# Shaping a Minibinder Around a Strand and a Helix

A tyrosine on a beta strand is the landmark of this site on an N-acetyltransferase from Lysobacter. Its ring offers a broad surface for packing, and its hydroxyl can form hydrogen bonds. Elsewhere in the site, a target helix presents leucines, a methionine and a tryptophan among charged residues.

Target sequence: MSRSPNQSKKPLLAAERRPLALKLRMRMQSASLMWDDDNNAPGARIAMPAPVLIHVAPVTPTLAPGVRAVEVAPAQSAYVGNTAFNLLDAESDANSEAMAILVNGRVIGFYRLDFGPRSVIGRELGTPHIGVRAFCIDHRHQGRGHGSRAAAAMAEDVRRRHPDQRLMVLAVHARNRVGIAAYQRAGFVHNGQYMSGGRAGPQLVMFRYLPAQR

Starting binder, 92 residues: KKIKDEHLEIFADRLMALIIVELLFNDGKEDESAEEIKEEMKEFFKEFEKHLGKSGSKRFIRKIKRQIREIDKFLDKFPSKRRRRRRRPRRR

In silico complex, binder last:
């Protein structure tokens, strides 16, 4: 009774069998269209005043109090959990590195790098990848573009400190449209792959390409 | 129109990520050979380069060409085993 009307007229299990080359062409053409949209208002739309210095750094004892003080909005707490718990958990996990997000020297957020070979998606990918977990910005600092800047800084940090990595991978709840858009502005993409997010609902898997250094 | 190099680099990285992800998640599905995939992608990149026209950035064109070469190398590793497990049209 609660199903939407008639979207199942075609069997979903008999999905179209498309050649991989055609799928790639369709997605590359779609990316080209996004290119035109991005270039119609290239950064000039928002006059950015004096530079906002955002960077990321491993959590140190000096930064830990600021990380523990990060507050996520109640609507996001099911997605990212408690930062104090995540910091403790990262310290006990050899495949994890806790990271602080700073604006003008002040901690405004947190994330974890996950070096496990099955990170995020539960399988190896045949190319070196690094996972991102628990990415959050303190709700008092949201709405200012810091999410996309942090995601860009995160990618640059991984390129610099882990130059053998080729992809970053993360999962973001499908309803977190603001977060998805922030990742997309920072160069993350998706191919429509979802994972179960348990009680919080499905998560969209997103990827960022990391070019070889040289 | 004034296009910043940083926007061009982000677009190129997005495109590369999309290509790699589609290749990685196409495990075991298709009859297509790596050569067929390479030909389709090379044709698309030629069309894409023409679509950009005289964007003017030689740095951007070099980055795109370098990424095409990286895709070629990646495709050389990708799914020759899949082709050998199926009846291939090339076997008559």
């Amino acid at each position: 009774m609660s199903r939407s009307p008639n979207q199942s007229k075609k069997p979903l299990l008999a999905a179209e069998r498309r050649p991989l080359a055609l799928k790639l062409r369709m997605r590359m053409q779609s990316a080209s269209l996004m290119w035109d949209d991005d270039n119609n208002a290239p950064g000039a739309r928002i006059a950015m005043p004096a530079p906002v210095l955002i960077h990321v750094a491993p959590v140190t004892p000096t930064l830990a109090p600021g990380v523990r003080a990060v507050e996520v909005a109640p609507a996001q707490s099911a997605y990212v959990g408690n930062t104090a718990f995540n910091l403790l958990d990262a310290e006990s996990d050899a495949n994890s590195e806790a990271m602080a997000i700073l604006v003008n020297g002040r901690v405004i957020g947190f994330y974890r790098l996950d070096f496990g070979p099955r990170s995020v998606i539960g399988r190896e990918l045949g190319t070196p990848h690094i996972g991102v977990r628990a990415f959050c910005i303190d709700h008092r600092h949201q709405g200012r573009g810091h999410g996309s800047r942090a995601a860009a800084a995160m990618a640059e940090d991984v390129r610099r400190r882990h130059p053998d990595q080729r992809l970053m991978v993360l999962a973001v709840h499908a309803r977190n449209r603001v977060g998805i858009a922030a990742y997309q502005r920072a160069g993350f993409v998706h191919n429509g792959q979802y994972m179960s997010g348990g009680r919080a609902g499905p998560q969209l898997v997103m990827f960022r390409y990391l070019p070889a250094q040289r | 129109k004034k296009i910043k190099d940083e926007h061009l680099e982000i677009f190129a990285d997005r495109l590369m990520a999309l290509i790699i992800v589609e290749l990685l998640f196409n495990d075991g599905k298709e009859d297509e050979s790596a050569e067929e995939i390479k030909e389709e992608m090379k044709e698309f990149f030629k069309e894409f380069e023409k679509h950009l026209g005289k964007s003017g950035s030689k740095r951007f064109i070099r980055k795109i060409k370098r990424q095409i070469r990286e895709i070629d190398k990646f495709l050389d590793k990708f799914p020759s085993k899949r082709r050998r497990r199926r009846r291939r049209p090339r076997r008559r």

The binder's first helix spans the site, from the target's Tyr209 and Phe207 on the strand to Met28 and Trp35 on the helix. Each candidate makes replacements in the best binder so far, the incumbent, and is compared with it. All structures and outcomes here come from a prediction model, and real binding may differ.

## Along the strand

The Ile20Gln/Phe45Tyr variant is set against the starting design, and its predicted binding is inferior. The binder's Ile20 rests against the target's Tyr209, while position 45 has no consistent partner across the interface. The candidate cannot be placed reliably on the target. Polar glutamine may be a poor match for the ring, though the new tyrosine could also disturb the binder's own fold.

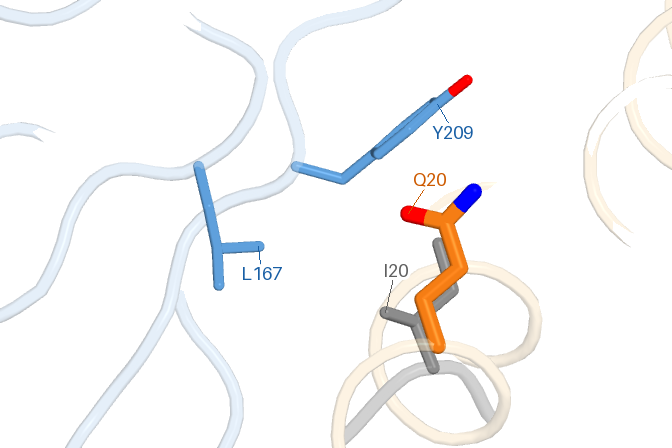
Ile20Gln near the target's Leu167 and Tyr209, with the old side chain gray, the new one orange and target residues blue. Here and below, any dashes link polar atoms that lie close in one sampled model; the text follows the consensus of the predictions, so the two can differ.

Introducing Asp13Tyr/Ala17Phe is expected to lower binding. In the incumbent, Asp13 forms a salt bridge with the target's Arg208, and little Ala17 sits against the target's Tyr209. Again no trustworthy arrangement of the complex emerges. Losing the charge pair or crowding the strand with rings could each be responsible.

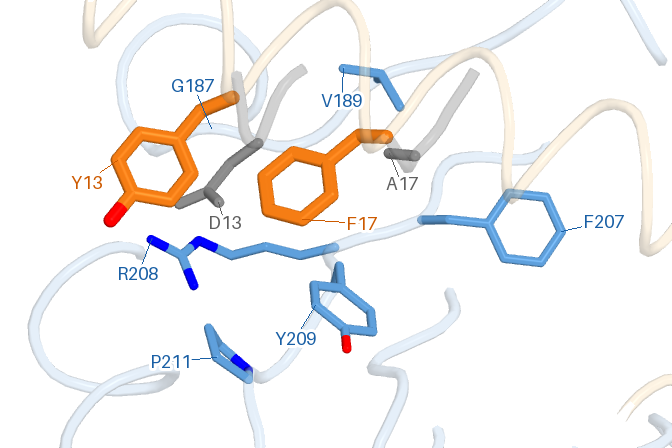
Asp13Tyr/Ala17Phe beside the target's Phe207, Arg208, Tyr209 and Pro211.

Ala17Thr, on its own, favors predicted binding. Where alanine meets only the target's Tyr209, threonine also reaches Val189, Phe207 and Arg208, and it hydrogen bonds to the Tyr209 backbone. A short branch bearing a methyl and a hydroxyl seems well suited to a spot that offers both nonpolar surface and a backbone partner. This candidate becomes the incumbent.

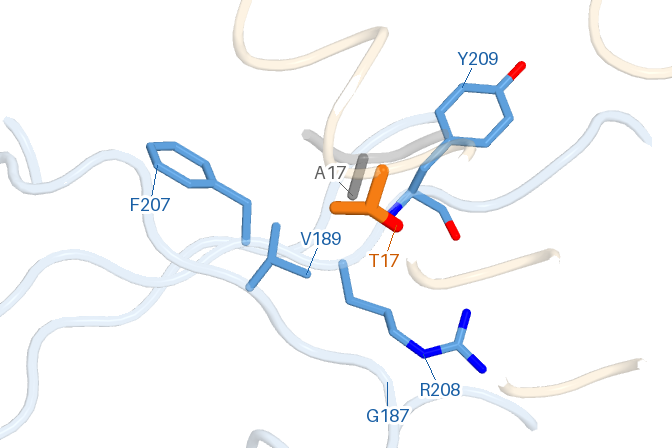
Ala17Thr among the target's Val189, Phe207, Arg208 and Tyr209.

## The target helix and the flanks of the site

Set against the new incumbent, His7Arg/Glu49Ile/Leu52Tyr is indistinguishable in modelled binding. The binder's His7 only grazes the target's Trp35 and Asn39, whereas arginine reaches a salt bridge with the target's Asp38. The binder's Tyr52 keeps leucine's contact with Trp35 and adds a hydrogen bond to the target's Asp36, but the binder's His51 loses its own bond to that aspartate. Position 49 stays out of the interface. Gains and losses may cancel, and the incumbent stays.

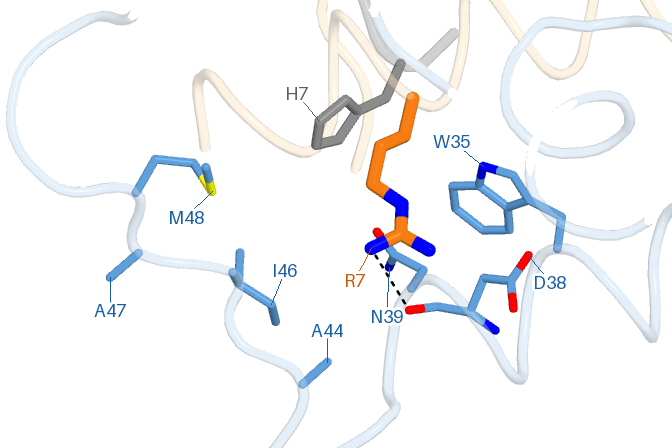
His7Arg near the target's Trp35, Asp38 and Asn39.

Introducing Phe11Met/Phe25Trp/Phe78His should leave binding roughly intact, by the prediction. Methionine gives up most of the binder's contact at position 11 with the target's Ala31, Ser32 and Trp35. Tryptophan keeps the target's Arg123, Leu125 and Phe207 and adds Gln193, while histidine hydrogen bonds to the backbone of the target's Gly126. The binder settles a little differently, perhaps trading contact at one end for contact at the other. Nothing is carried forward.

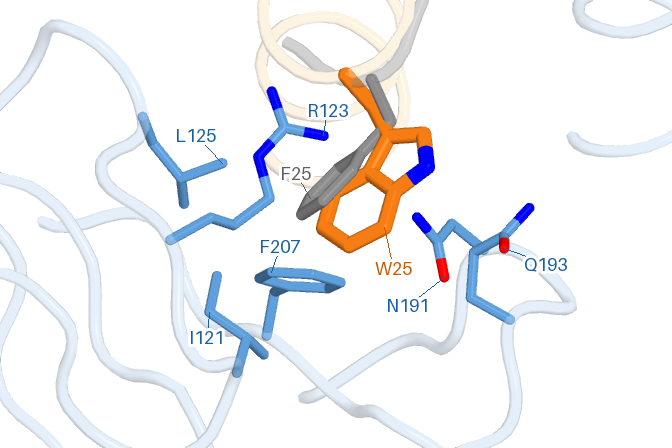
Phe25Trp among the target's Arg123, Leu125, Gln193 and Phe207.

Ile19Trp, in the binder's first helix, disfavors modelled binding. Isoleucine lies against the target's Met28, but tryptophan meets Met26 instead, and the binder changes position. The binder's Leu15 also loses Met28, and its Glu22 loses the target's Leu24. The large indole probably cannot fit where isoleucine does, upsetting the packing along the target helix.

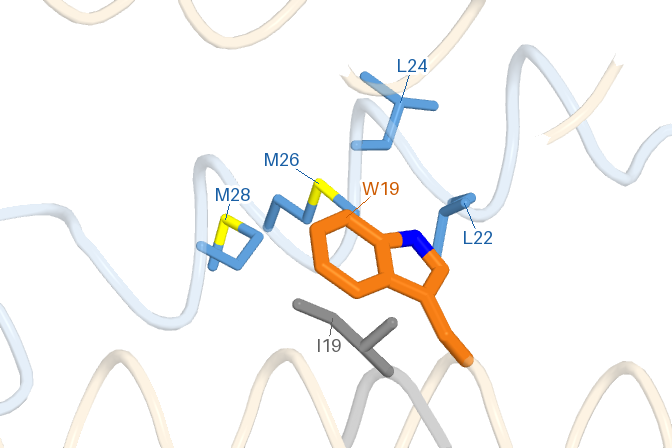
Ile19Trp with the target's Leu24, Met26 and Met28.

The Lys1His/Asp13His/Glu47Asn variant proves inferior to the incumbent in predicted binding. The binder's His13 still touches the target's Arg208, but a hydrogen bond replaces the salt bridge. Its Asn47 drops glutamate's salt bridge with the target's Arg25, and position 1 has little contact to lose. Removing acids that face arginines is a plausible cause, although their separate shares are unknown.

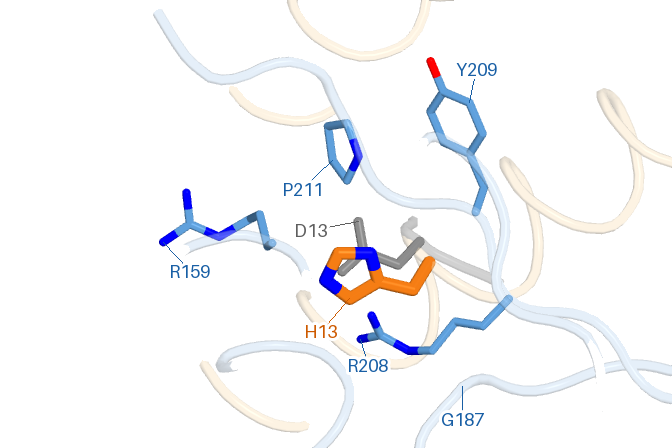
Asp13His beside the target's Arg208 and Pro211.

Introducing Leu52Tyr alone is predicted to leave binding as it is. This time the tyrosine exchanges leucine's contact with the target's Trp35 for a hydrogen bond to Ser32. Around that tryptophan, the binder's His7 and Ile10 move in as its Leu8 and Phe48 let go. The patch appears to accommodate several arrangements equally well, and Leu52 stays.

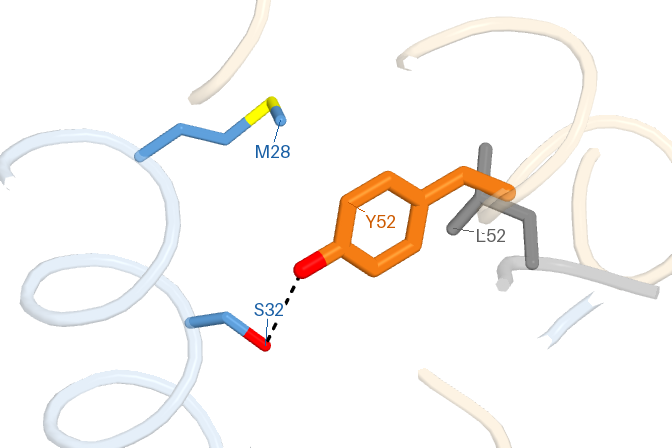
Leu52Tyr near the target's Met28 and Ser32, with the old binder superimposed on the new pose.

His7Arg/Leu15Ile favors binding in the model. Arginine now lies against the target's Trp35 and hydrogen bonds to Asn39, both of which histidine only brushes. Isoleucine keeps leucine's contact with the target's Met28. Arginine beside an aromatic ring is attractive chemistry, but His7Arg also appears in an earlier neutral candidate, so neither replacement can claim the gain alone. Both join the incumbent, even though the binder's Glu47 loses its salt bridge with the target's Arg25.

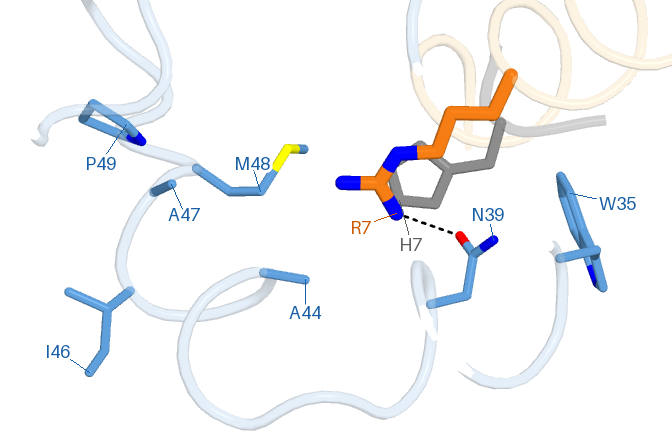
His7Arg alongside the target's Trp35 and Asn39.

## The middle of the first helix

Compared with this incumbent, Thr17Ser/Ser33Glu/Lys73Glu has inferior predicted binding. Serine preserves the hydrogen bond to the backbone of the target's Tyr209 and the contact with Val189, but loses threonine's packing against Phe207, Arg208 and Tyr209. The binder's Glu33 gains a salt bridge with the target's Arg18, and position 73 remains uninvolved. The missing methyl is the likeliest explanation, suggesting that a hydroxyl is not enough here, though the other replacements may contribute.

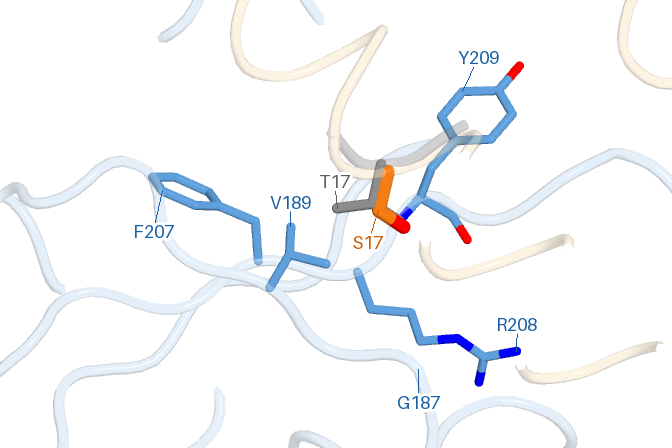
Thr17Ser against the target's Val189, Phe207, Arg208 and Tyr209.

Introducing Val21Ala is expected to lower binding sharply. Both side chains touch the target's Asn191 and Phe207, so the partners alone do not explain the size of the drop. Alanine presumably fills the space less well than valine's branch. Farther along the helix, the binder's Arg14 also loses contact with the target's Gln184 and Gly187, hinting at a looser fit overall.

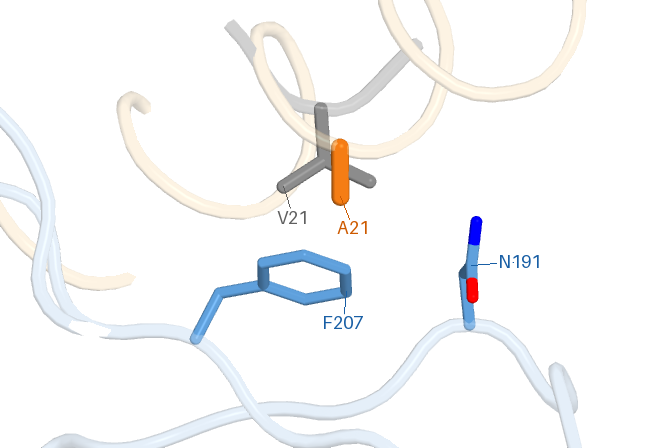
Val21Ala facing the target's Asn191 and Phe207.

## Back across the target helix

Phe11Trp/Arg88Asn disfavors predicted binding. The binder's Phe11 nestles against the target's Ala31, Ser32 and Trp35. Tryptophan keeps Trp35 and hydrogen bonds to the Ala31 backbone, but no longer packs against Ala31 or Ser32. Position 88 engages the target in neither form. Since the smaller methionine is tolerated in an earlier candidate, excess bulk at position 11 is a reasonable suspect.

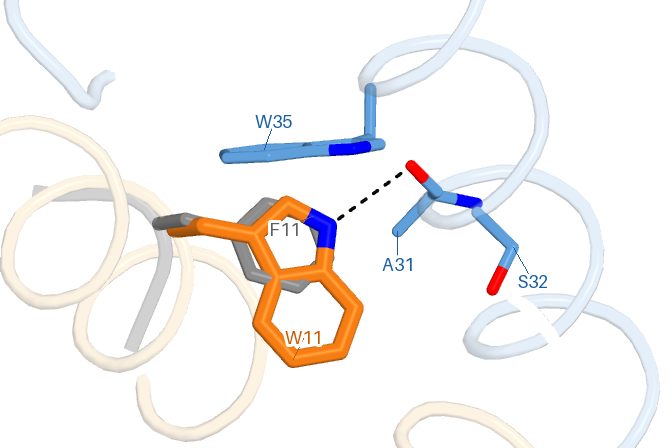
Phe11Trp next to the target's Ala31, Ser32 and Trp35.

The Glu40Ser/Glu47Tyr variant is set against the incumbent, and its computed binding is far inferior. The binder's Glu40 forms salt bridges with the target's Arg17 and Arg25 and touches Ala21, while serine manages only a hydrogen bond to Arg25. At position 47, tyrosine loses what is already a marginal contact. Stripping negative charge from this basic patch probably accounts for the decline, with position 40 the more obvious loss.

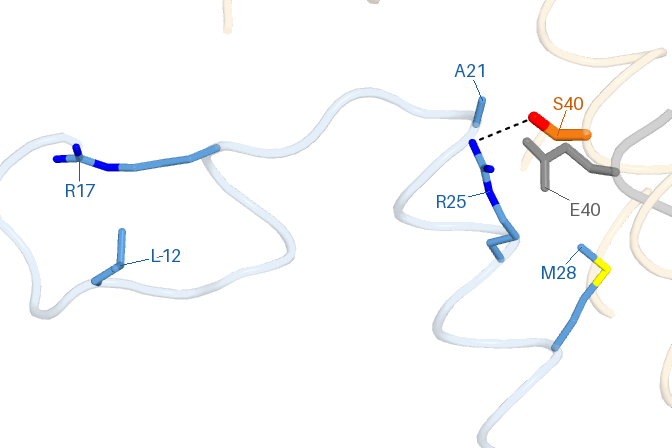
Glu40Ser near the target's Arg17, Ala21 and Arg25.

## Around the tyrosine and the neighboring loops

Introducing Met16Glu/Ile20Val/Leu23Val is predicted to raise binding. The binder's Glu16 and Val20 both keep their predecessors' contact with the target's Tyr209, and position 23 still only skims the target's Leu20. Elsewhere, the binder's Glu70 gains a hydrogen bond to the backbone of the target's Ala212, while its Glu40 releases the target's Arg17. These contacts offer no clear explanation, and no single replacement can be credited. All three enter the incumbent.

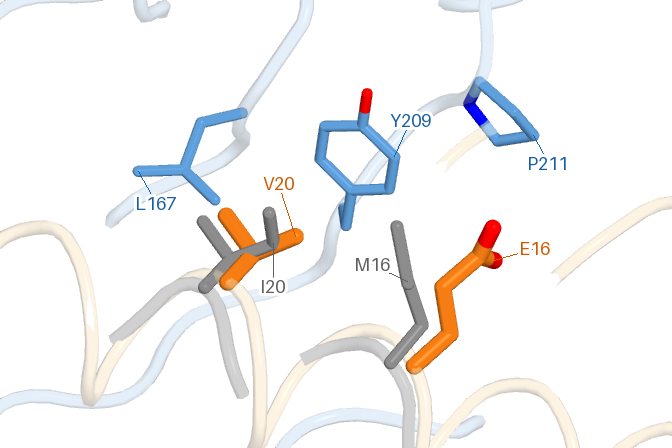
Met16Glu and Ile20Val around the target's Leu167, Tyr209 and Pro211.

Leu24Val/Asn26Glu strongly disfavors modelled binding. In the incumbent, Leu24 touches the target's Thr127, and Asn26 touches the target's Leu20. With the replacements, the model finds no dependable placement for the binder. Valine is shorter and less comfortable in a helix than leucine, and glutamate puts a charge beside a nonpolar side chain, so either could be at fault.

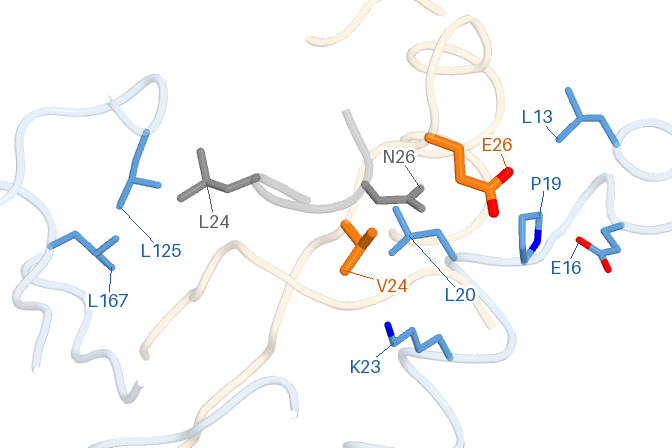
Leu24Val/Asn26Glu near the target's Leu20, Lys23 and Leu125, with the variant superimposed on the earlier design's pose.

The Arg14Lys variant is indistinguishable from the incumbent in predicted binding. Lysine keeps arginine's contacts with the target's Gly187 and Val189 and adds a hydrogen bond to the Gln184 backbone. Both residues have a long nonpolar stem and a positive tip, which may be all this position requires. Arg14 stays.

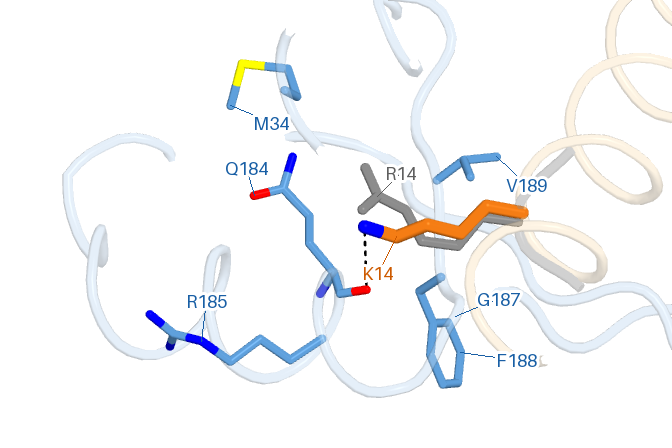
Arg14Lys beside the target's Gln184, Gly187 and Val189.

## What this target asks of a binder

The best design carries His7Arg/Leu15Ile/Met16Glu/Ala17Thr/Ile20Val/Leu23Val, all in the first helix. Its predicted binding is far better than that of the start, and its interface is modelled with confidence.

Final binder: KKIKDERLEIFADRIETLIVVEVLFNDGKEDESAEEIKEEMKEFFKEFEKHLGKSGSKRFIRKIKRQIREIDKFLDKFPSKRRRRRRRPRRR

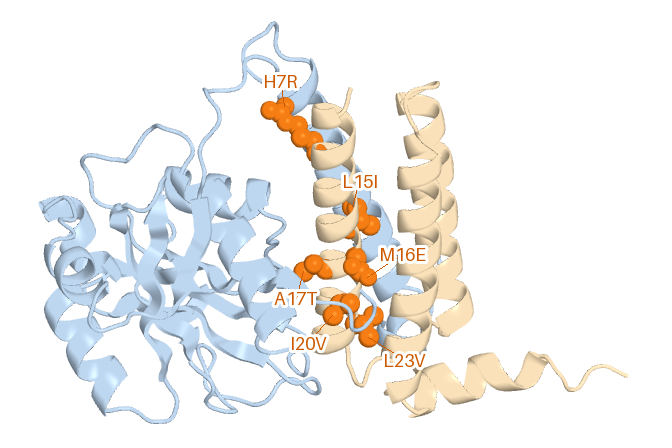
The final complex, with the target pale blue, the binder pale orange and side chains that differ from the start shown as orange spheres.

The predictions favor compact, branched side chains along the strand. The clearest cases, each tested alone, are threonine at binder position 17, which combines packing with a hydrogen bond to the backbone of the target's Tyr209, and valine at 21, against the target's Phe207. Valine or isoleucine at binder position 20 covers the tyrosine.

On the target helix, the favored design sets Ile15 and Ile19 against the target's Met28, and Arg7 and Phe11 against its Trp35. Candidates that include other replacements also support keeping the binder's Asp13 opposite the target's Arg208, and its Glu40 opposite Arg25. Binder position 14 accepts either arginine or lysine, and 52 either leucine or tyrosine.

The predictions argue against shrinking binder position 21 or forcing tryptophan into 19. Less certainly, they discourage large rings at 17, tryptophan at 11, and changing Leu24 and Asn26 together. Extra hydrogen bonds and salt bridges do not reliably help in these models, especially when they come at the cost of close packing.